The target was the SUI1 domain of translation machinery-associated protein 22 from Cryptococcus neoformans var. neoformans serotype D.

Target sequence: IIIKRSERTKRKHQTHIQNLELFGVDLKKAAKQFAGKFATGSSVSKTPQGEEEIVIQGDVGDEIVEMIRQQV

Starting minibinder sequence: QYLFKYKSKNGYYAIPMSLNLEEMKEILRRIAEEGDREFLELIRAFSLWILRQVSGAPAEFLKEIIREIDRLLEELDSQ

Predicted complex (target, then binder):
Amino acid sequence: IIIKRSERTKRKHQTHIQNLELFGVDLKKAAKQFAGKFATGSSVSKTPQGEEEIVIQGDVGDEIVEMIRQQV
Amino acid sequence: QYLFKYKSKNGYYAIPMSLNLEEMKEILRRIAEEGDREFLELIRAFSLWILRQVSGAPAEFLKEIIREIDRLLEELDSQ
């Protein structure tokens, strides 16, 4: 699982979550949950390699990790 | 295929996951040998989060991963 940031323009970022589909996760459903949790846009997109990923508007990588840590 | 610790400086978080159970157990053992309890706990947390969303063979795989992490954490605590 890879969570990485990309910079669309200077100071405007997107957060990408990759490889969740390998475990059978419903990416559209997960994207909807992230959109609600972080009050931002979240969608399913394809990487240049043709694999699916979740793209979340903003730089929320640390917030995702913290959310995961708290959901024991 | 080496583990990348998560870091926020460049916005990269890489959680080491292999779909081969034996290979994944080896990865987990290497993390435990380094004494990186926090990283094991992070991998465990991601595994649980995914497990809540899946069923069948993927769910069984994740259960085995969690069990192995718990075993390794217990070993670290007893050393």
């Amino acid at each position: 699982i890879i969570i990485k940031r990309s910079e669309r323009t200077k100071r405007k970022h997107q957060t990408h979550i990759q490889n969740l589909e390998l475990f059978g996760v419903d990416l559209k459903k997960a994207a909807k949950q992230f959109a609600g949790k972080f009050a931002t846009g979240s969608s399913v997109s394809k990487t240049p390699q043709g694999e699916e990923e979740i793209v979340i508007q903003g730089d929320v990588g640390d917030e995702i990790v913290e959310m995961i840590r708290q959901q024991v | 295929q080496y583990l990348f610790k998560y870091k926020s400086k460049n916005g990269y978080y890489a959680i080491p996951m292999s779909l081969n159970l034996e290979e994944m157990k080896e990865i987990l053992r290497r993390i435990a040998e380094e004494g990186d309890r926090e990283f094991l706990e992070l991998i465990r947390a991601f595994s649980l989060w995914i497990l809540r969303q899946v069923s069948g063979a993927p769910a069984e795989f994740l259960k085995e991963i969690i069990r192995e992490i718990d075993r390794l954490l217990e070993e670290l605590d007893s050393q």

Every structure and outcome here was predicted by computer, and none was measured in a lab.

## Variant 1: Y12N+L19P

We began in the binder's loops, where Y12 lay against target K4 and L19 against target F23. What Y12N+L19P produced was far tighter predicted binding, and it became the incumbent, the design to build on.

Both contacts survived, N12 added a hydrogen bond to the target's R5 backbone, and binder K7 formed a salt bridge with target D62. Asparagine may have suited its loop while proline stiffened the other, but this variant could not divide the credit.

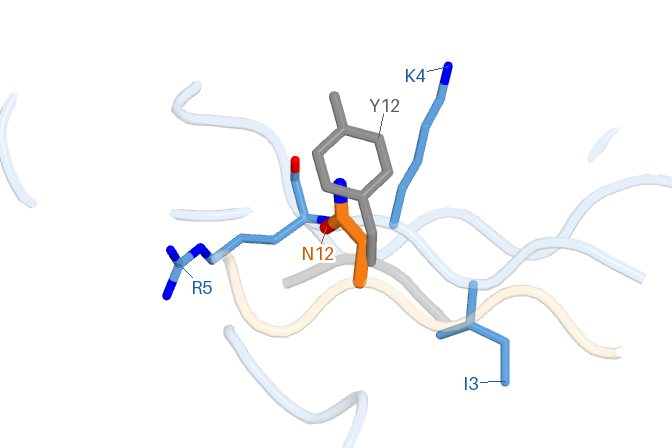
Y12N beside target I3, K4 and R5, with the old side chain gray, the new one orange and target residues blue. Throughout, dashed lines are the polar contacts of just the one model drawn; some don't hold up in repeat predictions, and the text doesn't count them.

## Variant 2: A45G

In the binder's third helix, A45 rested on target I68. There was reason to expect that A45G made binding slightly stronger, so it was carried forward.

Glycine only grazed target I68 and Q71, but binder L42, L48 and W49 gained contacts with target I68, Q71 and M67, respectively. Glycine usually destabilizes helices, yet losing a methyl group may have let its neighbors settle closer.

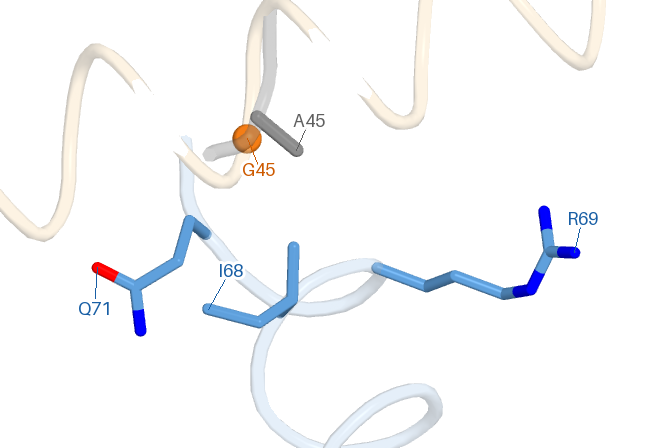
A45G with target I68, R69 and Q71.

## Variant 3: A14V+L42M+F46M+P58K

Strand residue A14 brushed target I1 and I2. In the third helix, L42 met target I68, and F46 met target I1, I3 and I68; in the fourth, P58 skimmed target F23. By the model's reckoning, this variant was a slightly stronger binder than the incumbent, and replaced it.

V14 stayed peripheral, M42 touched target V65 and R69, and M46 kept target I1 and I68. K58 lay along target F23 and G24 and hydrogen-bonded to the backbone of neighboring L22. That added reach may have helped, though no edit was tested alone here.

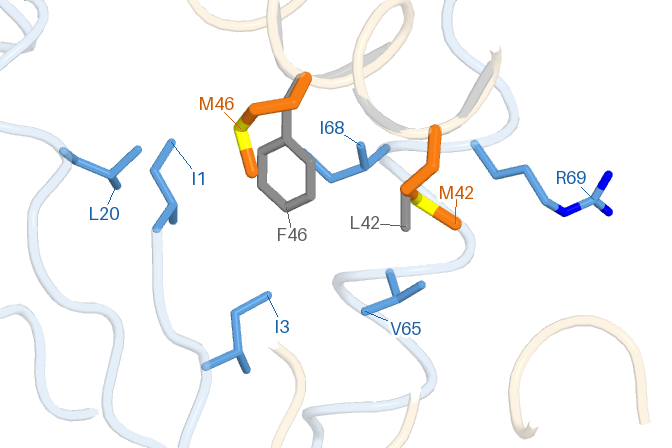
F46M and L42M among target I1, I3, L20, V65, I68 and R69.

## Variant 4: Y2K+K7H

In the binder's first helix, Y2 leaned on target R69 and K7 paired with target D62. What Y2K+K7H produced was essentially unaltered predicted binding, so the incumbent stayed.

K2 found no lasting partner, while H7 hydrogen-bonded to target D62. Apparently the old contacts were replaceable, perhaps partly because binder Y6 took over at target R69.

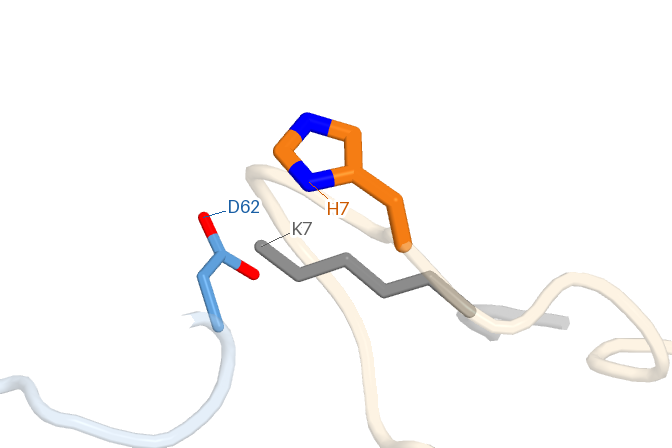
K7H near target D62, with the old binder laid onto the new pose.

## Variant 5: L48V

L48, in the third helix, touched target Q71 and V72. There was reason to expect that L48V made binding neither stronger nor weaker, and it was set aside.

Valine reached both residues too, suggesting that this edge of the site did not need leucine's extra length.

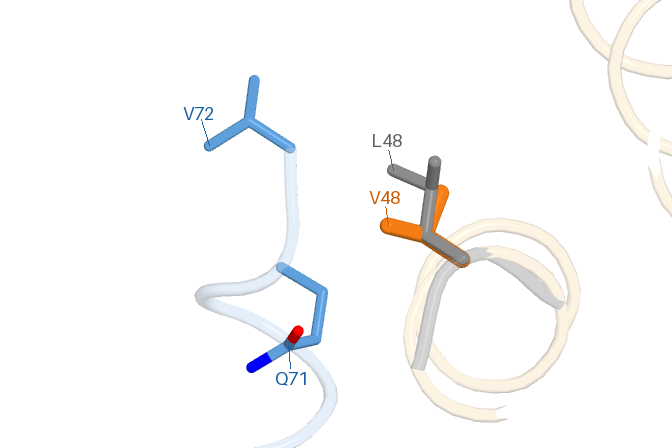
L48V beside target Q71 and V72.

## Variant 6: K58H

Binder K58 contacted target F23, G24 and the L22 backbone. By the model's reckoning, the K58H variant was about as good a binder as the incumbent, which remained.

Histidine stayed against target F23 and G24 and moved the hydrogen bond to the F23 backbone. Either donor seemed able to serve this helix end.

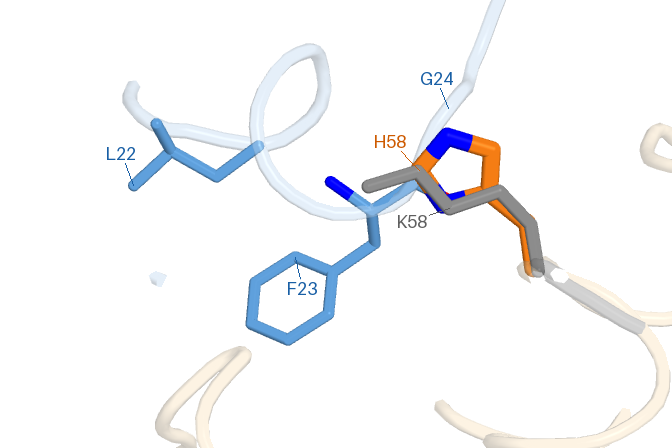
K58H with target L22, F23 and G24.

## Variant 7: K7D

This edit reversed the charge of K7, the salt-bridge partner of target D62. What K7D produced was much the same computed binding, and lysine stayed.

The bridge vanished, and aspartate only brushed target I2. Exposed salt bridges often contribute little because water competes for both charges, which may have applied here.

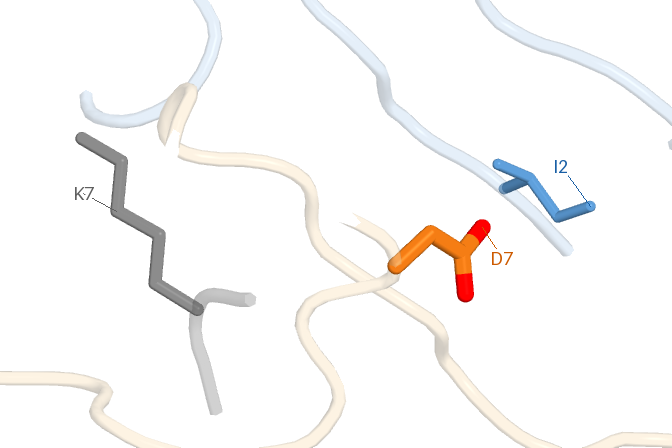
K7D near target I2, with the old binder overlaid on the new pose.

## Variant 8: N12L

Loop residue N12 touched target K4 and hydrogen-bonded to the target's R5 backbone. There was reason to expect that N12L left binding about as strong, and it was not adopted.

Leucine's side chain could not hydrogen-bond and made only glancing contact with target I2, I3 and K4. The bond therefore looked dispensable, although new contacts from binder F4 and Y6 may have compensated.

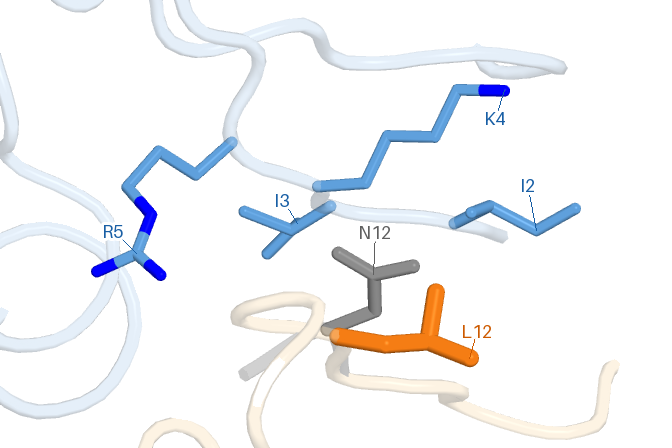
N12L alongside target I2, I3, K4 and R5.

## Variant 9: I50W+Q53Y

In the third helix, I50 nestled among target L20, F23 and V25, while Q53 skirted target V25, A30 and Q33. By the model's reckoning, this variant was a far weaker binder than the incumbent, and it was dropped.

The binder could not be placed reliably, so its contacts were unreadable. Tryptophan plausibly overfilled isoleucine's hydrophobic niche, but tyrosine could also have been responsible.

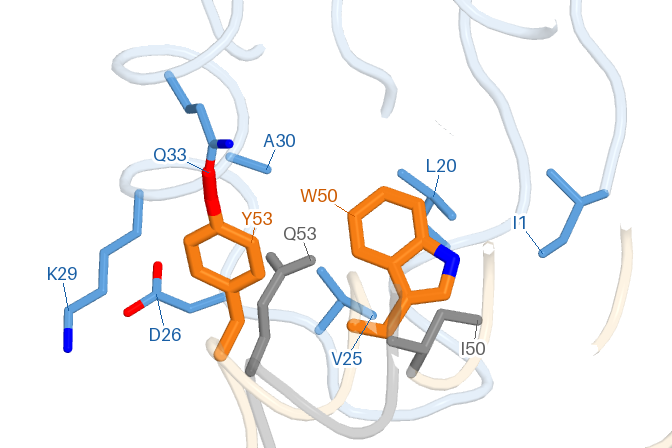
I50W and Q53Y with target I1, L20, V25, D26, K29, A30 and Q33.

## Variant 10: N12Y

This edit restored tyrosine where N12 engaged target K4 and the R5 backbone. What N12Y produced was weaker predicted binding, so asparagine stayed.

Tyrosine kept the K4 contact and lost the hydrogen bond. Because leucine had lost that bond harmlessly, the likelier problem was fitting a bulky ring into this loop.

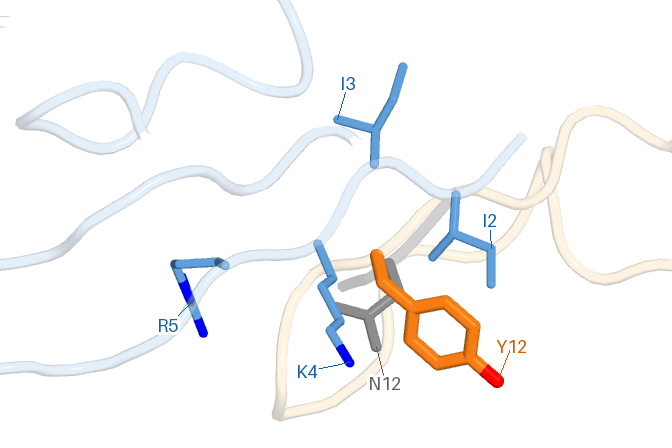
N12Y alongside target I2, I3, K4 and R5.

## Variant 11: P19E+K58R

Binder P19 and K58 both touched target F23, and K58 also reached target L22 and G24. There was reason to expect that P19E+K58R made binding weaker, and the incumbent held.

Both replacements still met target F23; arginine kept the L22 backbone bond but lost G24. Glutamate may have loosened the loop or put charge beside a hydrophobic patch, though arginine's share remained unknown.

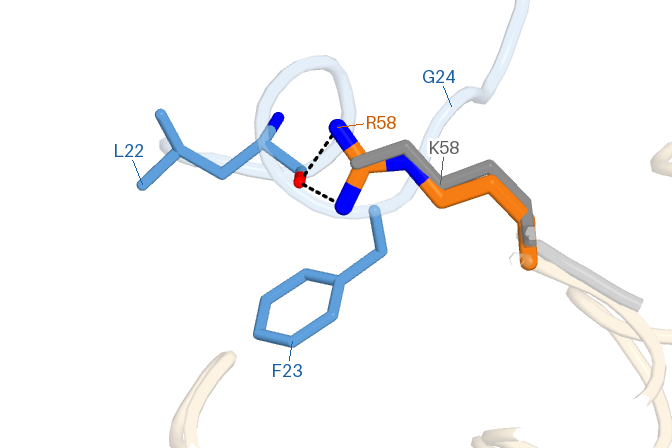
K58R with target L22, F23 and G24.

## Variant 12: M42L

Binder M42 lay against target V65 and R69. By the model's reckoning, the M42L variant was a slightly stronger binder than the incumbent, and took its place.

The restored leucine contacted target I68 and R69, perhaps fitting that helix better with its branched, less flexible side chain. So variant 3 may have improved despite L42M: a favorable group can carry an unhelpful edit.

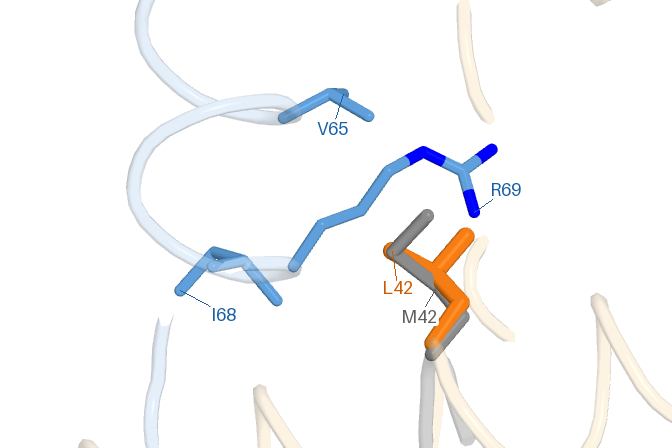
M42L against target V65, I68 and R69.

## Variant 13: N12L+S18M+E38Q+W49I

N12 engaged target K4 and R5, while S18 and E38 grazed target F23 and R69, respectively. W49, in the third helix, spanned target L20, F34, M67, I68 and Q71. What these edits produced was far weaker predicted binding, and they were discarded.

I49 retained only target I68 and Q71, L12 and M18 had no stable partners, and Q38 met target R69. The binder shifted, and its Y13 lost hydrogen bonds to target I3 and D62. Removing the tryptophan anchor was the likeliest cause, though it was never isolated.

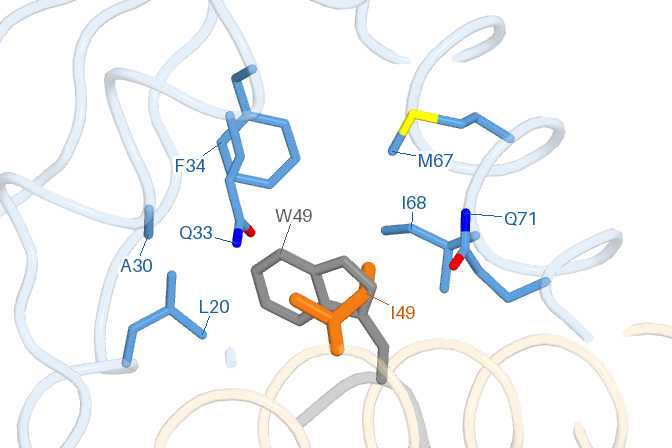
W49I among target L20, A30, Q33, F34, M67, I68 and Q71.

## Variant 14: G45A+M46F+R52K+R67K

Along the third helix, G45 skimmed target I68 and Q71, M46 touched target I1 and I68, and R52 hydrogen-bonded to target Q71 and V72. Fourth-helix R67 had no regular partner. There was reason to expect that these edits made binding weaker, so none was kept.

A45 met target I68, F46 added target I3, K52 preserved the bonds and K67 stayed free. However, binder L42 lost target I68, and L48 lost target Q71 and V72. Extra bulk at 45 and 46 may have propped the helix away, consistent with variant 2.

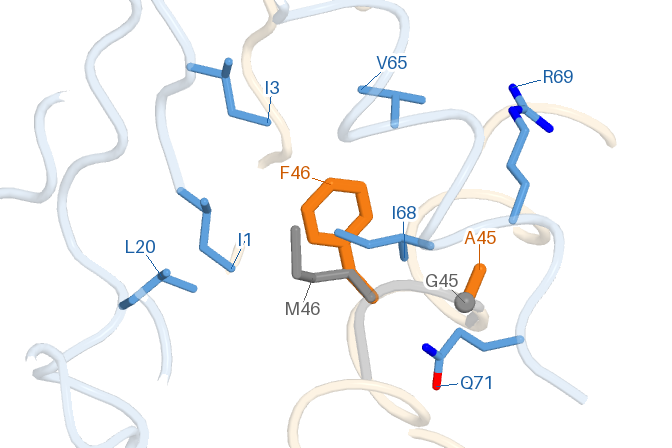
M46F and G45A with target I1, I3, L20, V65, I68, R69 and Q71.

## Variant 15: K9L+L48V

Loop residue K9 had no persistent contact, and L48 touched target Q71 and V72. By the model's reckoning, this variant roughly matched the incumbent, which stayed.

L9 remained unengaged and valine kept both contacts, again suggesting tolerance at 48.

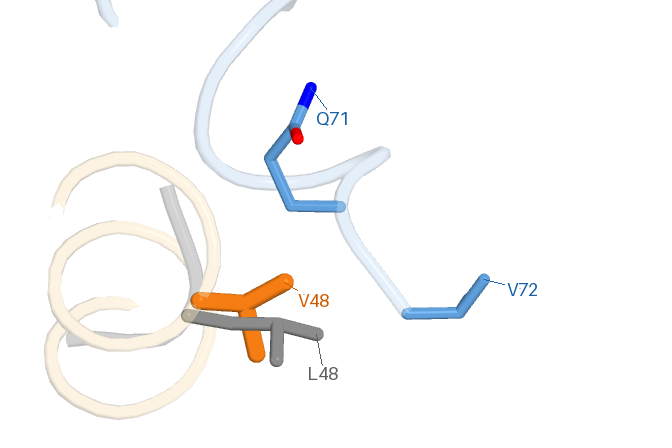
L48V next to target Q71 and V72.

## Variant 16: Q1P+L42M

The binder's terminal Q1 had no settled partner, while L42 rested on target I68 and R69. What Q1P+L42M produced was weaker predicted binding, and it was rejected.

P1 stayed free, methionine again traded target I68 for V65, and binder W49 also lost I68. Together with variant 12, this pointed toward methionine, without clearing proline.

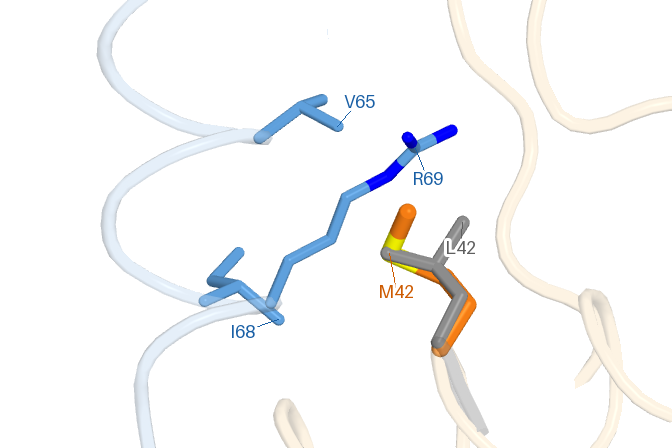
L42M against target V65, I68 and R69.

## What the predictions favored

The best design was variant 12, carrying Y12N+A14V+L19P+A45G+M46 in place of F46, along with P58K. It had a confidently modelled interface and was predicted to bind far better than the start.

Final sequence: QYLFKYKSKNGNYVIPMSPNLEEMKEILRRIAEEGDREFLELIRGMSLWILRQVSGAKAEFLKEIIREIDRLLEELDSQ

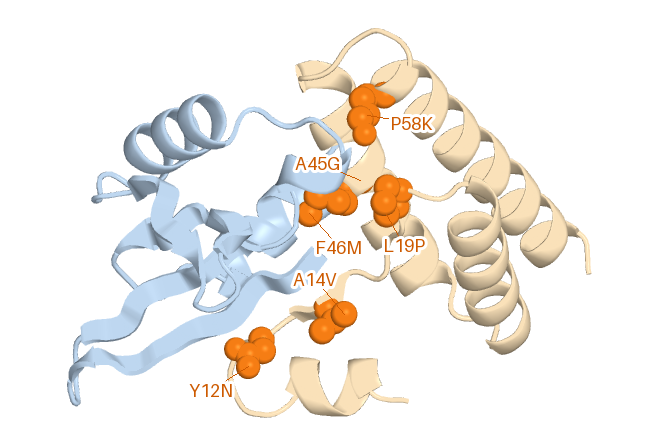
The final complex, with the target pale blue, the binder pale orange and side chains changed from the start as orange spheres.

The predictions favored a binder strand pairing Y13 and I15 with the backbone of target I3 and I1, beside a helix covering the target's hydrophobic face. That helix fared best with a large aromatic at 49, branched aliphatics at 42 and 50, and glycine at 45, accompanied by methionine at 46. Around target F23 sat binder M17, P19 and F61, with lysine or histidine at 58 bonding to the nearby target backbone.

Binder positions 7, 9 and 48 tolerated the edits tried, and 12 accepted asparagine or leucine. The predictions disfavored tyrosine at 12 and methionine at 42. On the less certain evidence of combined edits, they also argued against shrinking W49, putting large rings at 50 and 53, adding bulk at 45 and 46, and pairing glutamate at 19 with arginine at 58.